# Mutating a nanobody against a NIPSNAP protein

The target is a NIPSNAP protein from Rhodanobacteraceae, possibly a single domain of it. The site lies across β-strands and neighbouring loops, where hydrophobic patches sit among charged side chains.

Target sequence: MHRRIVGQYSVEVRTLRTSMGAWKAAYIVEPALHAGPHDFVMITLLEDFDAERKAVDAAMEKGSRHAEWLADARSAYSG

Starting nanobody: QVQLVESGGGLVQAGGSLRLSCAASGFPLSSAITYWYRQAPGKEREWVAAIWNVGDATEYADSVKGRFTISRDNAKNTVYLQMNSLKPEDTAVYYCYVLYRRRYWGQGTQVTVSA

The two are predicted to dock like this:
């Protein structure tokens, strides 16, 4: 399990190894503190990776940027 | 709004086949990651197979590789688990588990494989 806190959001990365040995990755962005079921954003990366660590790092980077954007967007609409 | 309905379970002799279905309503399975899990009596729920929403990528637990096939029919908004060469060890309640905007579990369907 690969998870990181970015502001008020949690970024989780999931990976899958294909039968050809390539790695796919997706990230999930959701509120960091919650009780019970909640909505999340999930994006599956289009590129394949030749190592799990590369897949995790790429998805975590993209997920963290997405979480930062969500945090900024919420701040911009506060008012 | 969102519903997952598993079906296709039953009693089958060892060596036989069954096809499980997980039909979704309320969202397209082509936009979700779908898993099959199973739980035998007295055991923890275990992952069986996965199908991702991009590239139709699939992965299987070692215990079912070569015997089970996961697939998706987008027109019917249904994910299937074709189970061949069934063994008594495959006896379990099978659940579909879907990641879309939330985490959803189906109700489960019983598979019983007699010796």
């Amino acid at each position: 399990m690969h998870r990181r806190i970015v502001g008020q959001y949690s970024v989780e990365v999931r990976t899958l190894r294909t039968s050809m040995g390539a790695w796919k990755a997706a990230y999930i962005v959701e509120p960091a503190l919650h009780a019970g079921p909640h909505d999340f954003v999930m994006i599956t990366l289009l590129e394949d990776f030749d190592a799990e660590r590369k897949a995790v790092d790429a998805a975590m980077e993209k997920g963290s940027r997405h979480a930062e954007w969500l945090a900024d967007a919420r701040s911009a609409y506060s008012g | 709004q969102v519903q997952l309905v598993e079906s296709g379970g039953g009693l089958v002799q060892a060596g036989g086949s069954l096809r499980l279905s997980c039909a979704a309503s309320g969202f397209p399975l082509s936009s979700a990651i779908t898993y099959w899990y199973r739980q035998a009596p007295g055991k923890e729920r275990e992952w069986v197979a996965a199908i991702w929403n991009v590239g139709d990528a699939t992965e299987y637990a070692d215990s079912v590789k070569g015997r089970f096939t996961i697939s998706r029919d987008n027109a019917k908004n249904t994910v299937y688990l074709q189970m061949n060469s069934l063994k008594p060890e495959d006896t379990a309640v099978y659940y579909c588990y879907v990641l879309y905007r939330r985490r959803y579990w189906g109700q489960g369907t019983q598979v019983t494989v007699s010796a």

No experiments inform this work: structures and outcomes alike are computed predictions. Residues are numbered sequentially along each chain, not by an antibody scheme. Each round mutates the nanobody and compares the result with the parent sequence, the best design so far.

## Round 1: Leu99 to Ile

Leu99, in CDR3, packs against target Arg14 and Met42. With Ile here, the design ranks worse, and no reliable pose emerges. Moving the branch nearer the backbone may disturb the fit in this particular parent, but there are no contacts to confirm that.

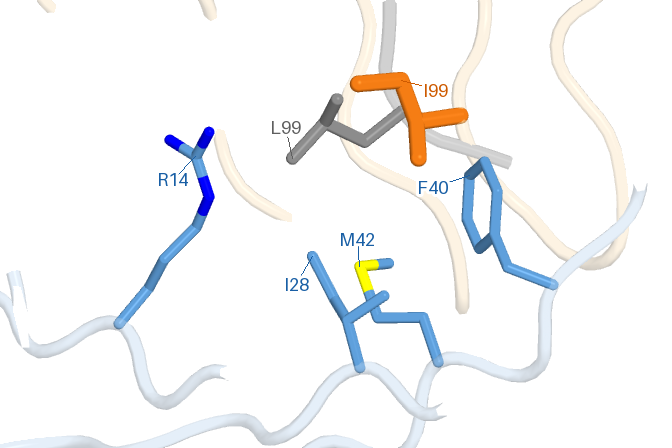
Leu99 (old side chain, gray) to Ile (new, orange), with target Arg14, Ile28, Phe40 and Met42 in blue. Each close-up shows one of several predicted models, with close polar atoms joined by dashes; a bond that most other predictions lack is treated as absent in the text.

## Round 2: Asn53 to Gln, Glu59 to Trp

In CDR2, Asn53 hydrogen-bonds to target Thr44, and Glu59 rests against target Leu16. The double mutant is far less likely to bind, by the model, and its placement is uncertain. Either the longer amide or the bulky indole could be responsible.

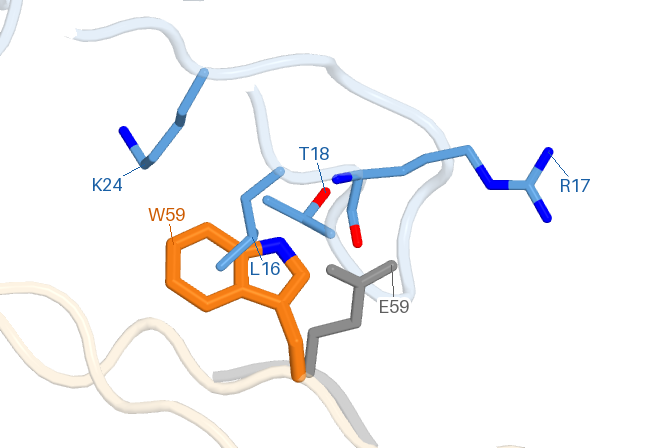
Glu59 to Trp, overlaid on the parent's pose, near target Leu16, Arg17, Thr18 and Lys24.

## Round 3: Trp52 to Gln

Trp52 of CDR2 spreads across target Arg14, Thr15, Leu16, Lys24, Ala25, Ala26 and Thr44. Substituting Gln ranks far worse and leaves no dependable pose. A narrow polar chain probably cannot cover the strand surface as the flat indole does.

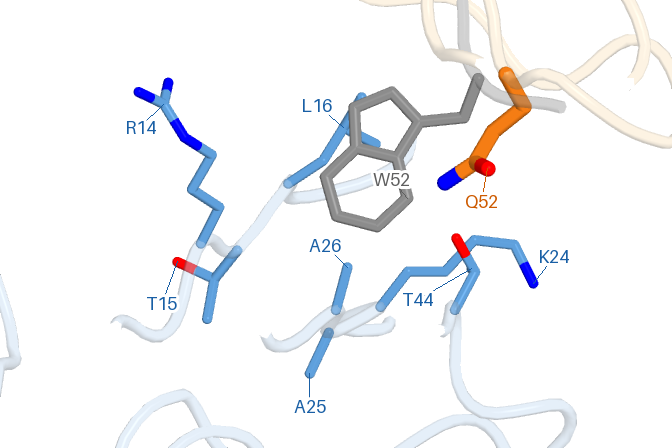
Trp52 to Gln, overlaid on the parent's pose, near target Arg14 to Leu16, Lys24 to Ala26 and Thr44.

## Round 4: Asn53 to Lys

This mutation changes only the hydrogen-bond partner of target Thr44. Binding becomes far less likely, by the model, which cannot settle on a pose. Lys is plausibly too long to reproduce the bond made by a short amide.

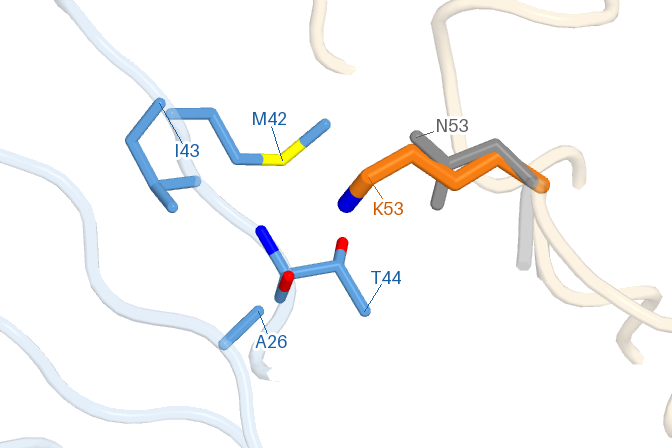
Asn53 to Lys, overlaid on the parent's pose, near target Ala26, Met42, Ile43 and Thr44.

## Round 5: Ser31 to Met, Tyr100 to Leu

Ser31 in CDR1 grazes target Met42, and Tyr100 in CDR3 brushes target Phe40. The pair of mutations ranks worse, with no well-defined complex. Such light contacts explain little, though either residue might help shape its loop.

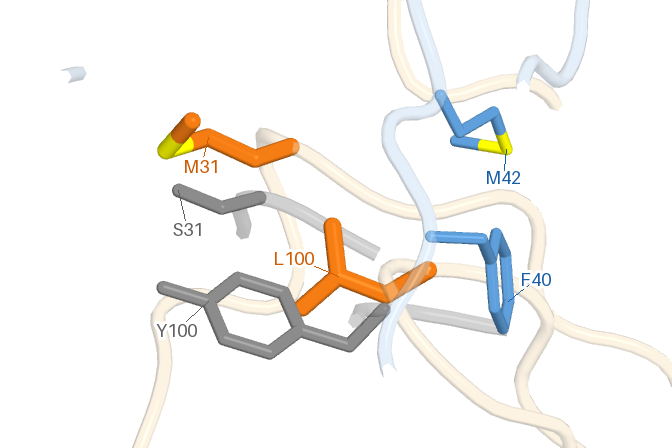
Ser31 to Met and Tyr100 to Leu, with target Phe40 and Met42.

## Round 6: Glu59 to Pro, Tyr100 to Arg

Glu59 lies against target Leu16, while Tyr100 only skims target Phe40. This variant ranks far worse and has no trustworthy pose. Pro may distort the backbone, or Arg may overload a loop already rich in positive charge; the two effects cannot be separated.

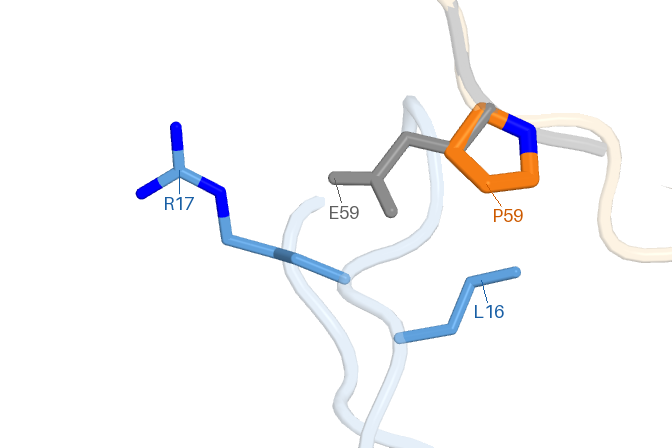
Glu59 to Pro, overlaid on the parent's pose, near target Leu16 and Arg17.

## Round 7: Tyr97 to Phe

Tyr97, at the base of CDR3, makes no lasting contact with the target. Removing its hydroxyl gives a design that ranks far better and becomes the parent sequence.

Phe97 just reaches target Arg14. Elsewhere, binder Glu59 now packs against target Arg17, and binder Arg103 approaches the like-charged target Arg3. These contacts hardly explain so large a gain, which may instead reflect how CDR3 is seated.

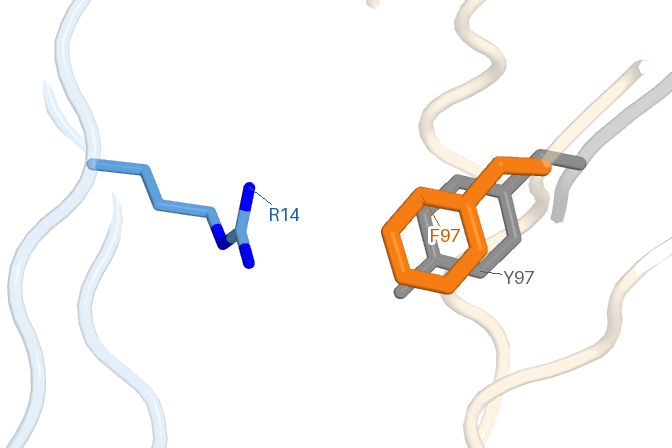
Tyr97 to Phe, with target Arg14.

## Round 8: Gly55 to Glu, Leu99 to Ile

Gly55 in CDR2 has no consistent partner, while Leu99 now packs against target Arg14, Phe40 and Met42. The variant is more likely to bind, by the model, and both mutations carry forward.

Glu55 forms a backbone-mediated hydrogen bond with target Lys24, and Ile99 additionally reaches target Ile28. Binder Val54 gains packing with target Lys24, as does binder Arg102 with target Pro37. An acid beside a lysine is chemically sensible, but this round alone cannot assign the credit.

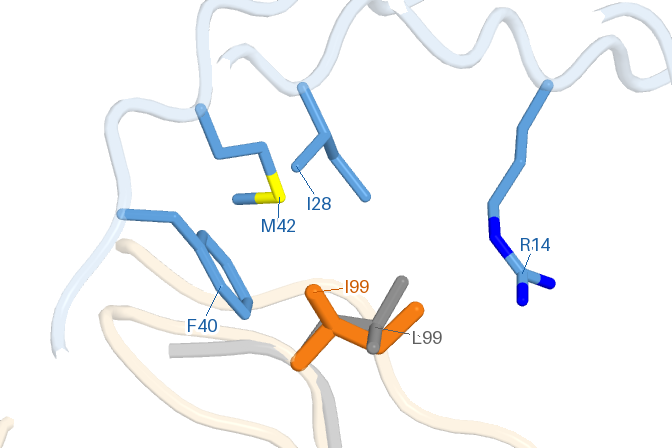
Leu99 to Ile, with target Arg14, Ile28, Phe40 and Met42.

## Round 9: Trp52 to Phe

Trp52 still covers the target strands at Arg14 to Leu16, Lys24 to Ala26 and Thr44. With Phe, the design ranks far worse and finds no convincing pose. Aromatic character alone seems insufficient, suggesting that the breadth of the indole matters.

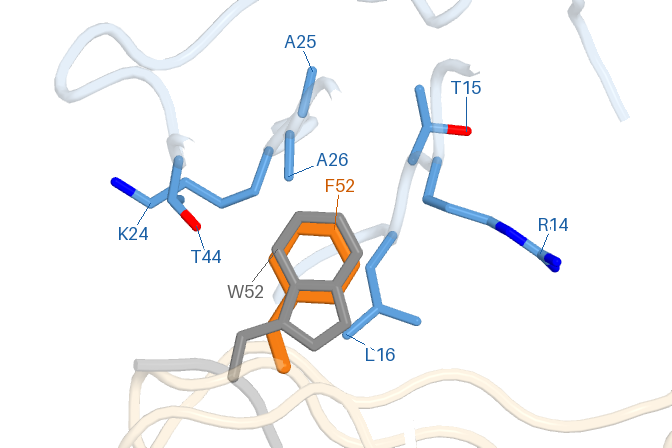
Trp52 to Phe, with target Arg14 to Leu16, Lys24 to Ala26 and Thr44.

## Round 10: Ile99 to Leu

Ile99 packs against target Arg14, Ile28, Phe40 and Met42. Restoring Leu ranks about the same, so the parent sequence keeps Ile.

Leu99 misses target Ile28, and round 8's added packing by binder Val54 and Arg102 disappears. Binder Glu55 trades its hydrogen bond for a salt bridge with target Lys24, while nearing the like-charged target Asp48. Since Leu and Ile are interchangeable in this background, Glu55 probably accounts for the gain in round 8.

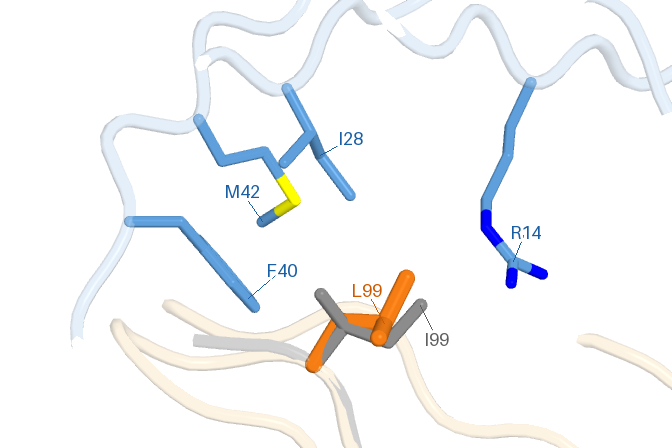
Ile99 to Leu, with target Arg14, Ile28, Phe40 and Met42.

## Round 11: Val54 to Pro, Asp56 to Arg

In CDR2, Val54 packs against target Lys24 and Thr44, and Asp56 lightly touches target Thr18 and Lys24. By the model, this variant is far less likely to bind, and its position is unresolved. Pro could bend the loop, or Arg could repel the target's lysine.

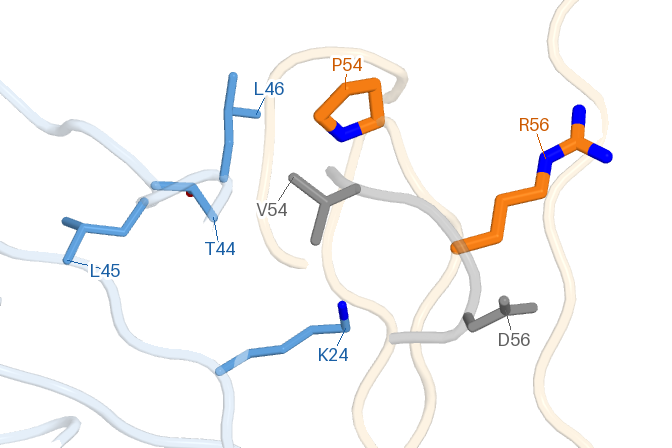
Val54 to Pro and Asp56 to Arg, overlaid on the parent's pose, near target Lys24, Thr44, Leu45 and Leu46.

## Round 12: Ile99 to Glu

Ile99 sits between target Arg14 and the hydrophobic target residues Ile28, Phe40 and Met42. The Glu variant ranks worse.

Glu99 forms a salt bridge with Arg14 and retains Phe40, but loses Ile28 and Met42. Binder Glu55, Glu59 and Arg102 also each shed an interaction. The ion pair apparently does not repay the cost of placing a charge on a largely nonpolar patch.

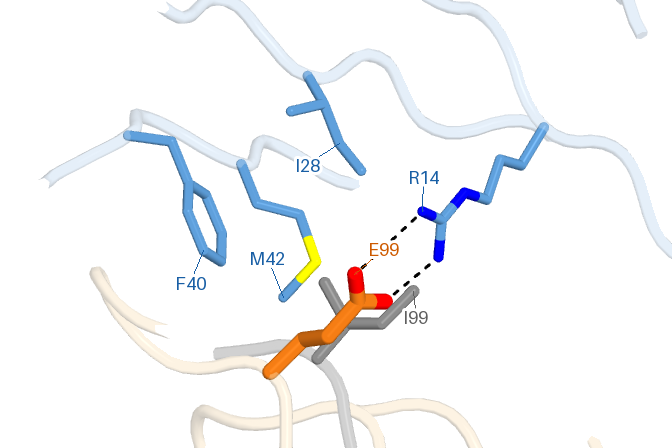
Ile99 to Glu, with target Arg14, Ile28, Phe40 and Met42.

## Round 13: Ile33 to Leu

Ile33, in CDR1, packs against target Met42. Leu ranks better here and joins the parent sequence.

Leu33 keeps the same partner, and binder Arg101 gains packing with target Asp39. The differently branched side chain may fit the methionine more comfortably, although the contacts change too little to establish this.

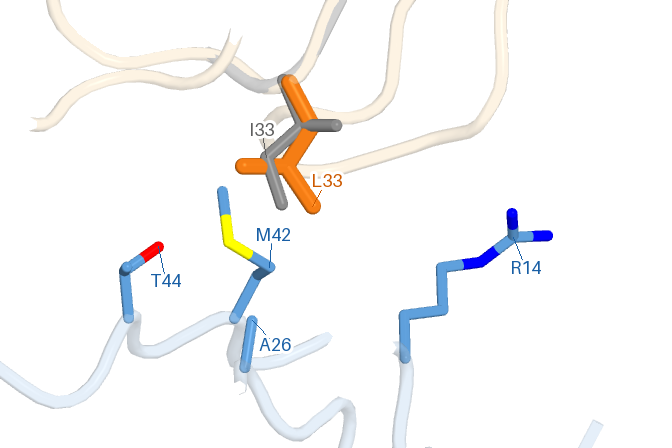
Ile33 to Leu, with target Arg14, Ala26, Met42 and Thr44.

## Round 14: Asn53 to Tyr

Asn53 retains its hydrogen bond to target Thr44. Putting Tyr in its place makes binding far less likely, by the model.

Tyr53 packs against Thr44 without that bond. Binder Trp52 and Val54 lose Thr44, and binder Ala57 loses target Leu16, although binder Asp56 gains a backbone-to-backbone hydrogen bond with target Ser19. The ring appears to shift CDR2. As with Lys, and possibly Gln, the position seems too tight for a larger residue.

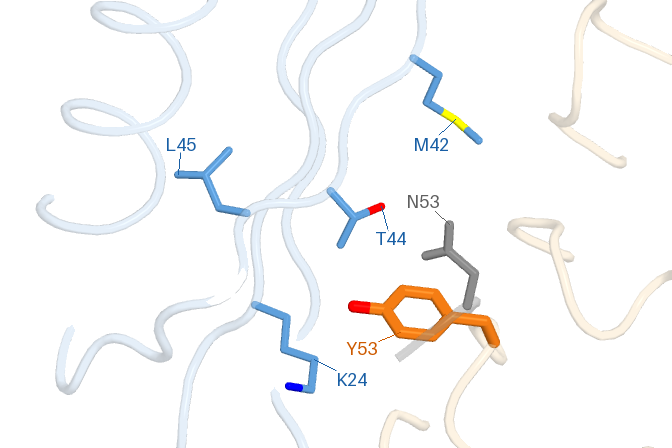
Asn53 to Tyr, with target Lys24, Met42, Thr44 and Leu45.

## Round 15: Ala57 to Asp, Glu59 to Val

In CDR2, Ala57 packs against target Leu16 and Lys24, and Glu59 against target Leu16 and Arg17. Together the mutations rank far worse, leaving the pose in doubt. Asp may bring charge too close to the leucine, or Val may lack the reach and charge that suit the arginine.

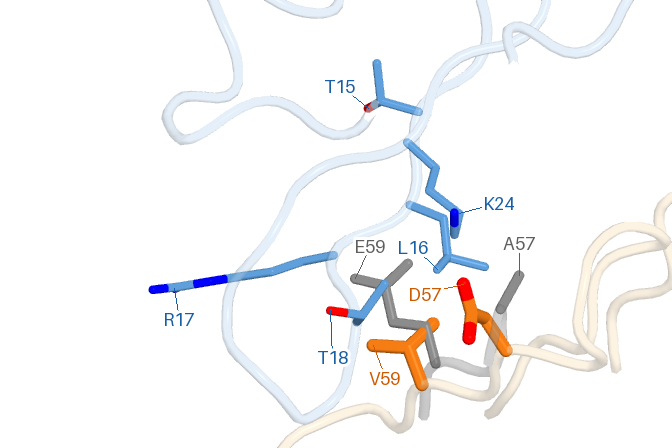
Ala57 to Asp and Glu59 to Val, with target Thr15 to Thr18 and Lys24.

## Round 16: Glu55 to Trp

Glu55 makes its backbone-mediated hydrogen bond with target Lys24. The Trp variant ranks far worse.

Trp55 packs against target Lys24, Thr44 and Leu46, but its neighbours suffer: binder Trp52 and Asn53 lose their interactions with Thr44, and binder Val54 loses Lys24. The indole probably wins its contacts by displacing the rest of the loop.

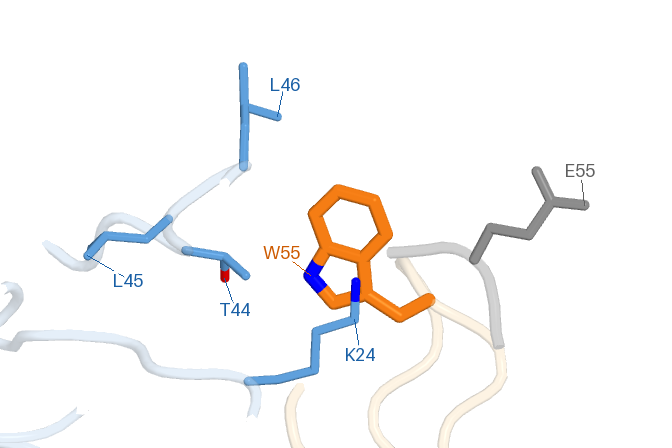
Glu55 to Trp, with target Lys24, Thr44, Leu45 and Leu46.

## Round 17: Thr58 to Asn, Arg103 to Thr

Thr58 in CDR2 skims the target from Leu16 to Ser19. Arg103 in CDR3 forms salt bridges with target Glu12 and Glu30 and packs against target Phe40, despite nearby target Arg3 and Arg14. The variant is far less likely to bind, by the model, and yields no credible pose. Losing the salt bridges is a plausible cause, but neither mutation is tested alone.

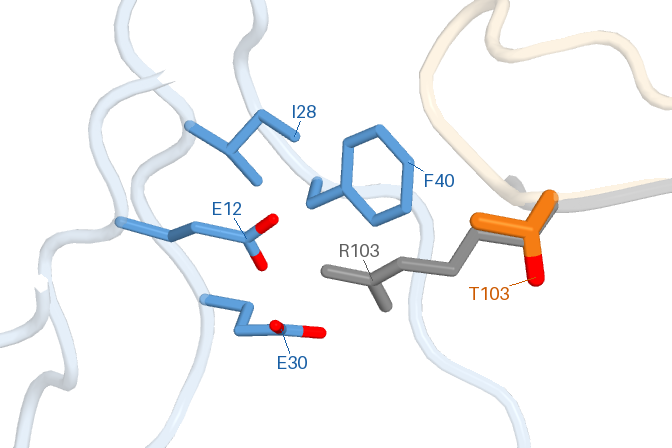
Arg103 to Thr, overlaid on the parent's pose, near target Glu12, Ile28, Glu30 and Phe40.

## Round 18: Trp52 to Phe

This mutation returns in a parent containing Leu33, where Trp52 covers the same target strands as before. Again it ranks far worse.

This time a pose forms, with Phe52 keeping target Arg14 to Leu16, Lys24 and Ala25 but missing Ala26 and Thr44. Binder Glu59, Ile99 and Arg101 also lose some packing. The smaller ring seems unable to span the patch.

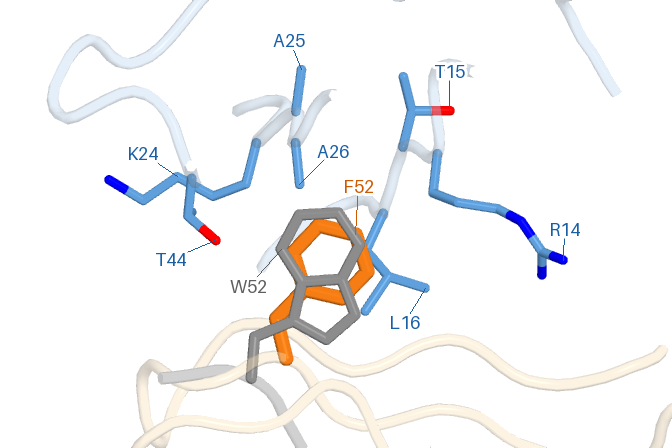
Trp52 to Phe, with target Arg14 to Leu16, Lys24 to Ala26 and Thr44.

## What this target wants from a binder

The best design comes from round 13 and carries Ile33 to Leu, Gly55 to Glu, Tyr97 to Phe and Leu99 to Ile. It ranks far better than the starting nanobody, and its interface is predicted with confidence.

Final nanobody: QVQLVESGGGLVQAGGSLRLSCAASGFPLSSALTYWYRQAPGKEREWVAAIWNVEDATEYADSVKGRFTISRDNAKNTVYLQMNSLKPEDTAVYYCFVIYRRRYWGQGTQVTVSA

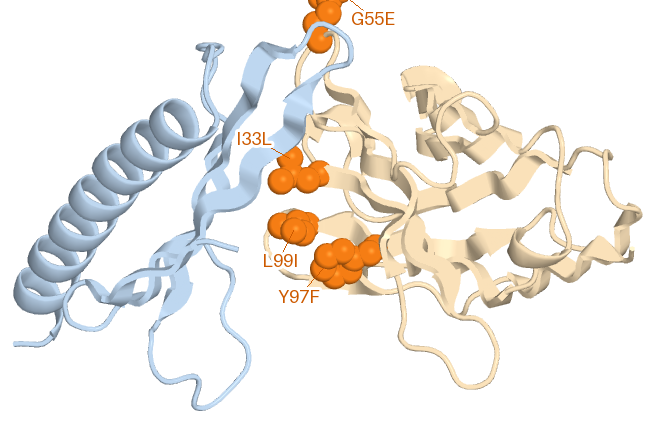
The final complex, with the target pale blue, the nanobody pale orange and side chains that differ from the start as orange spheres.

In CDR2, the predictions favor a broad indole at 52 across the target strands, a short amide at 53 bonding to target Thr44, and an acid at 55 beside target Lys24. Binder Val54, Ala57 and Glu59 supply surrounding packing, though they are only ever mutated in pairs with other changes.

Around target Met42, the predictions favor aliphatic side chains: Leu at 33 and Ile or Leu at 99. They prefer Phe to Tyr at 97, near target Arg14, which also hydrogen-bonds to binder Tyr35. The modelled CDR3 meets the target's acids with arginines: Arg101 and Arg102 pair with target Asp39, and Arg103 with target Glu12 and Glu30. Binder Arg101 also bonds backbone to backbone with target Phe40.

The predictions disfavor shrinking Trp52, enlarging Asn53, placing a bulky ring at 55 or putting an acid at 99, even when the replacement makes attractive contacts of its own.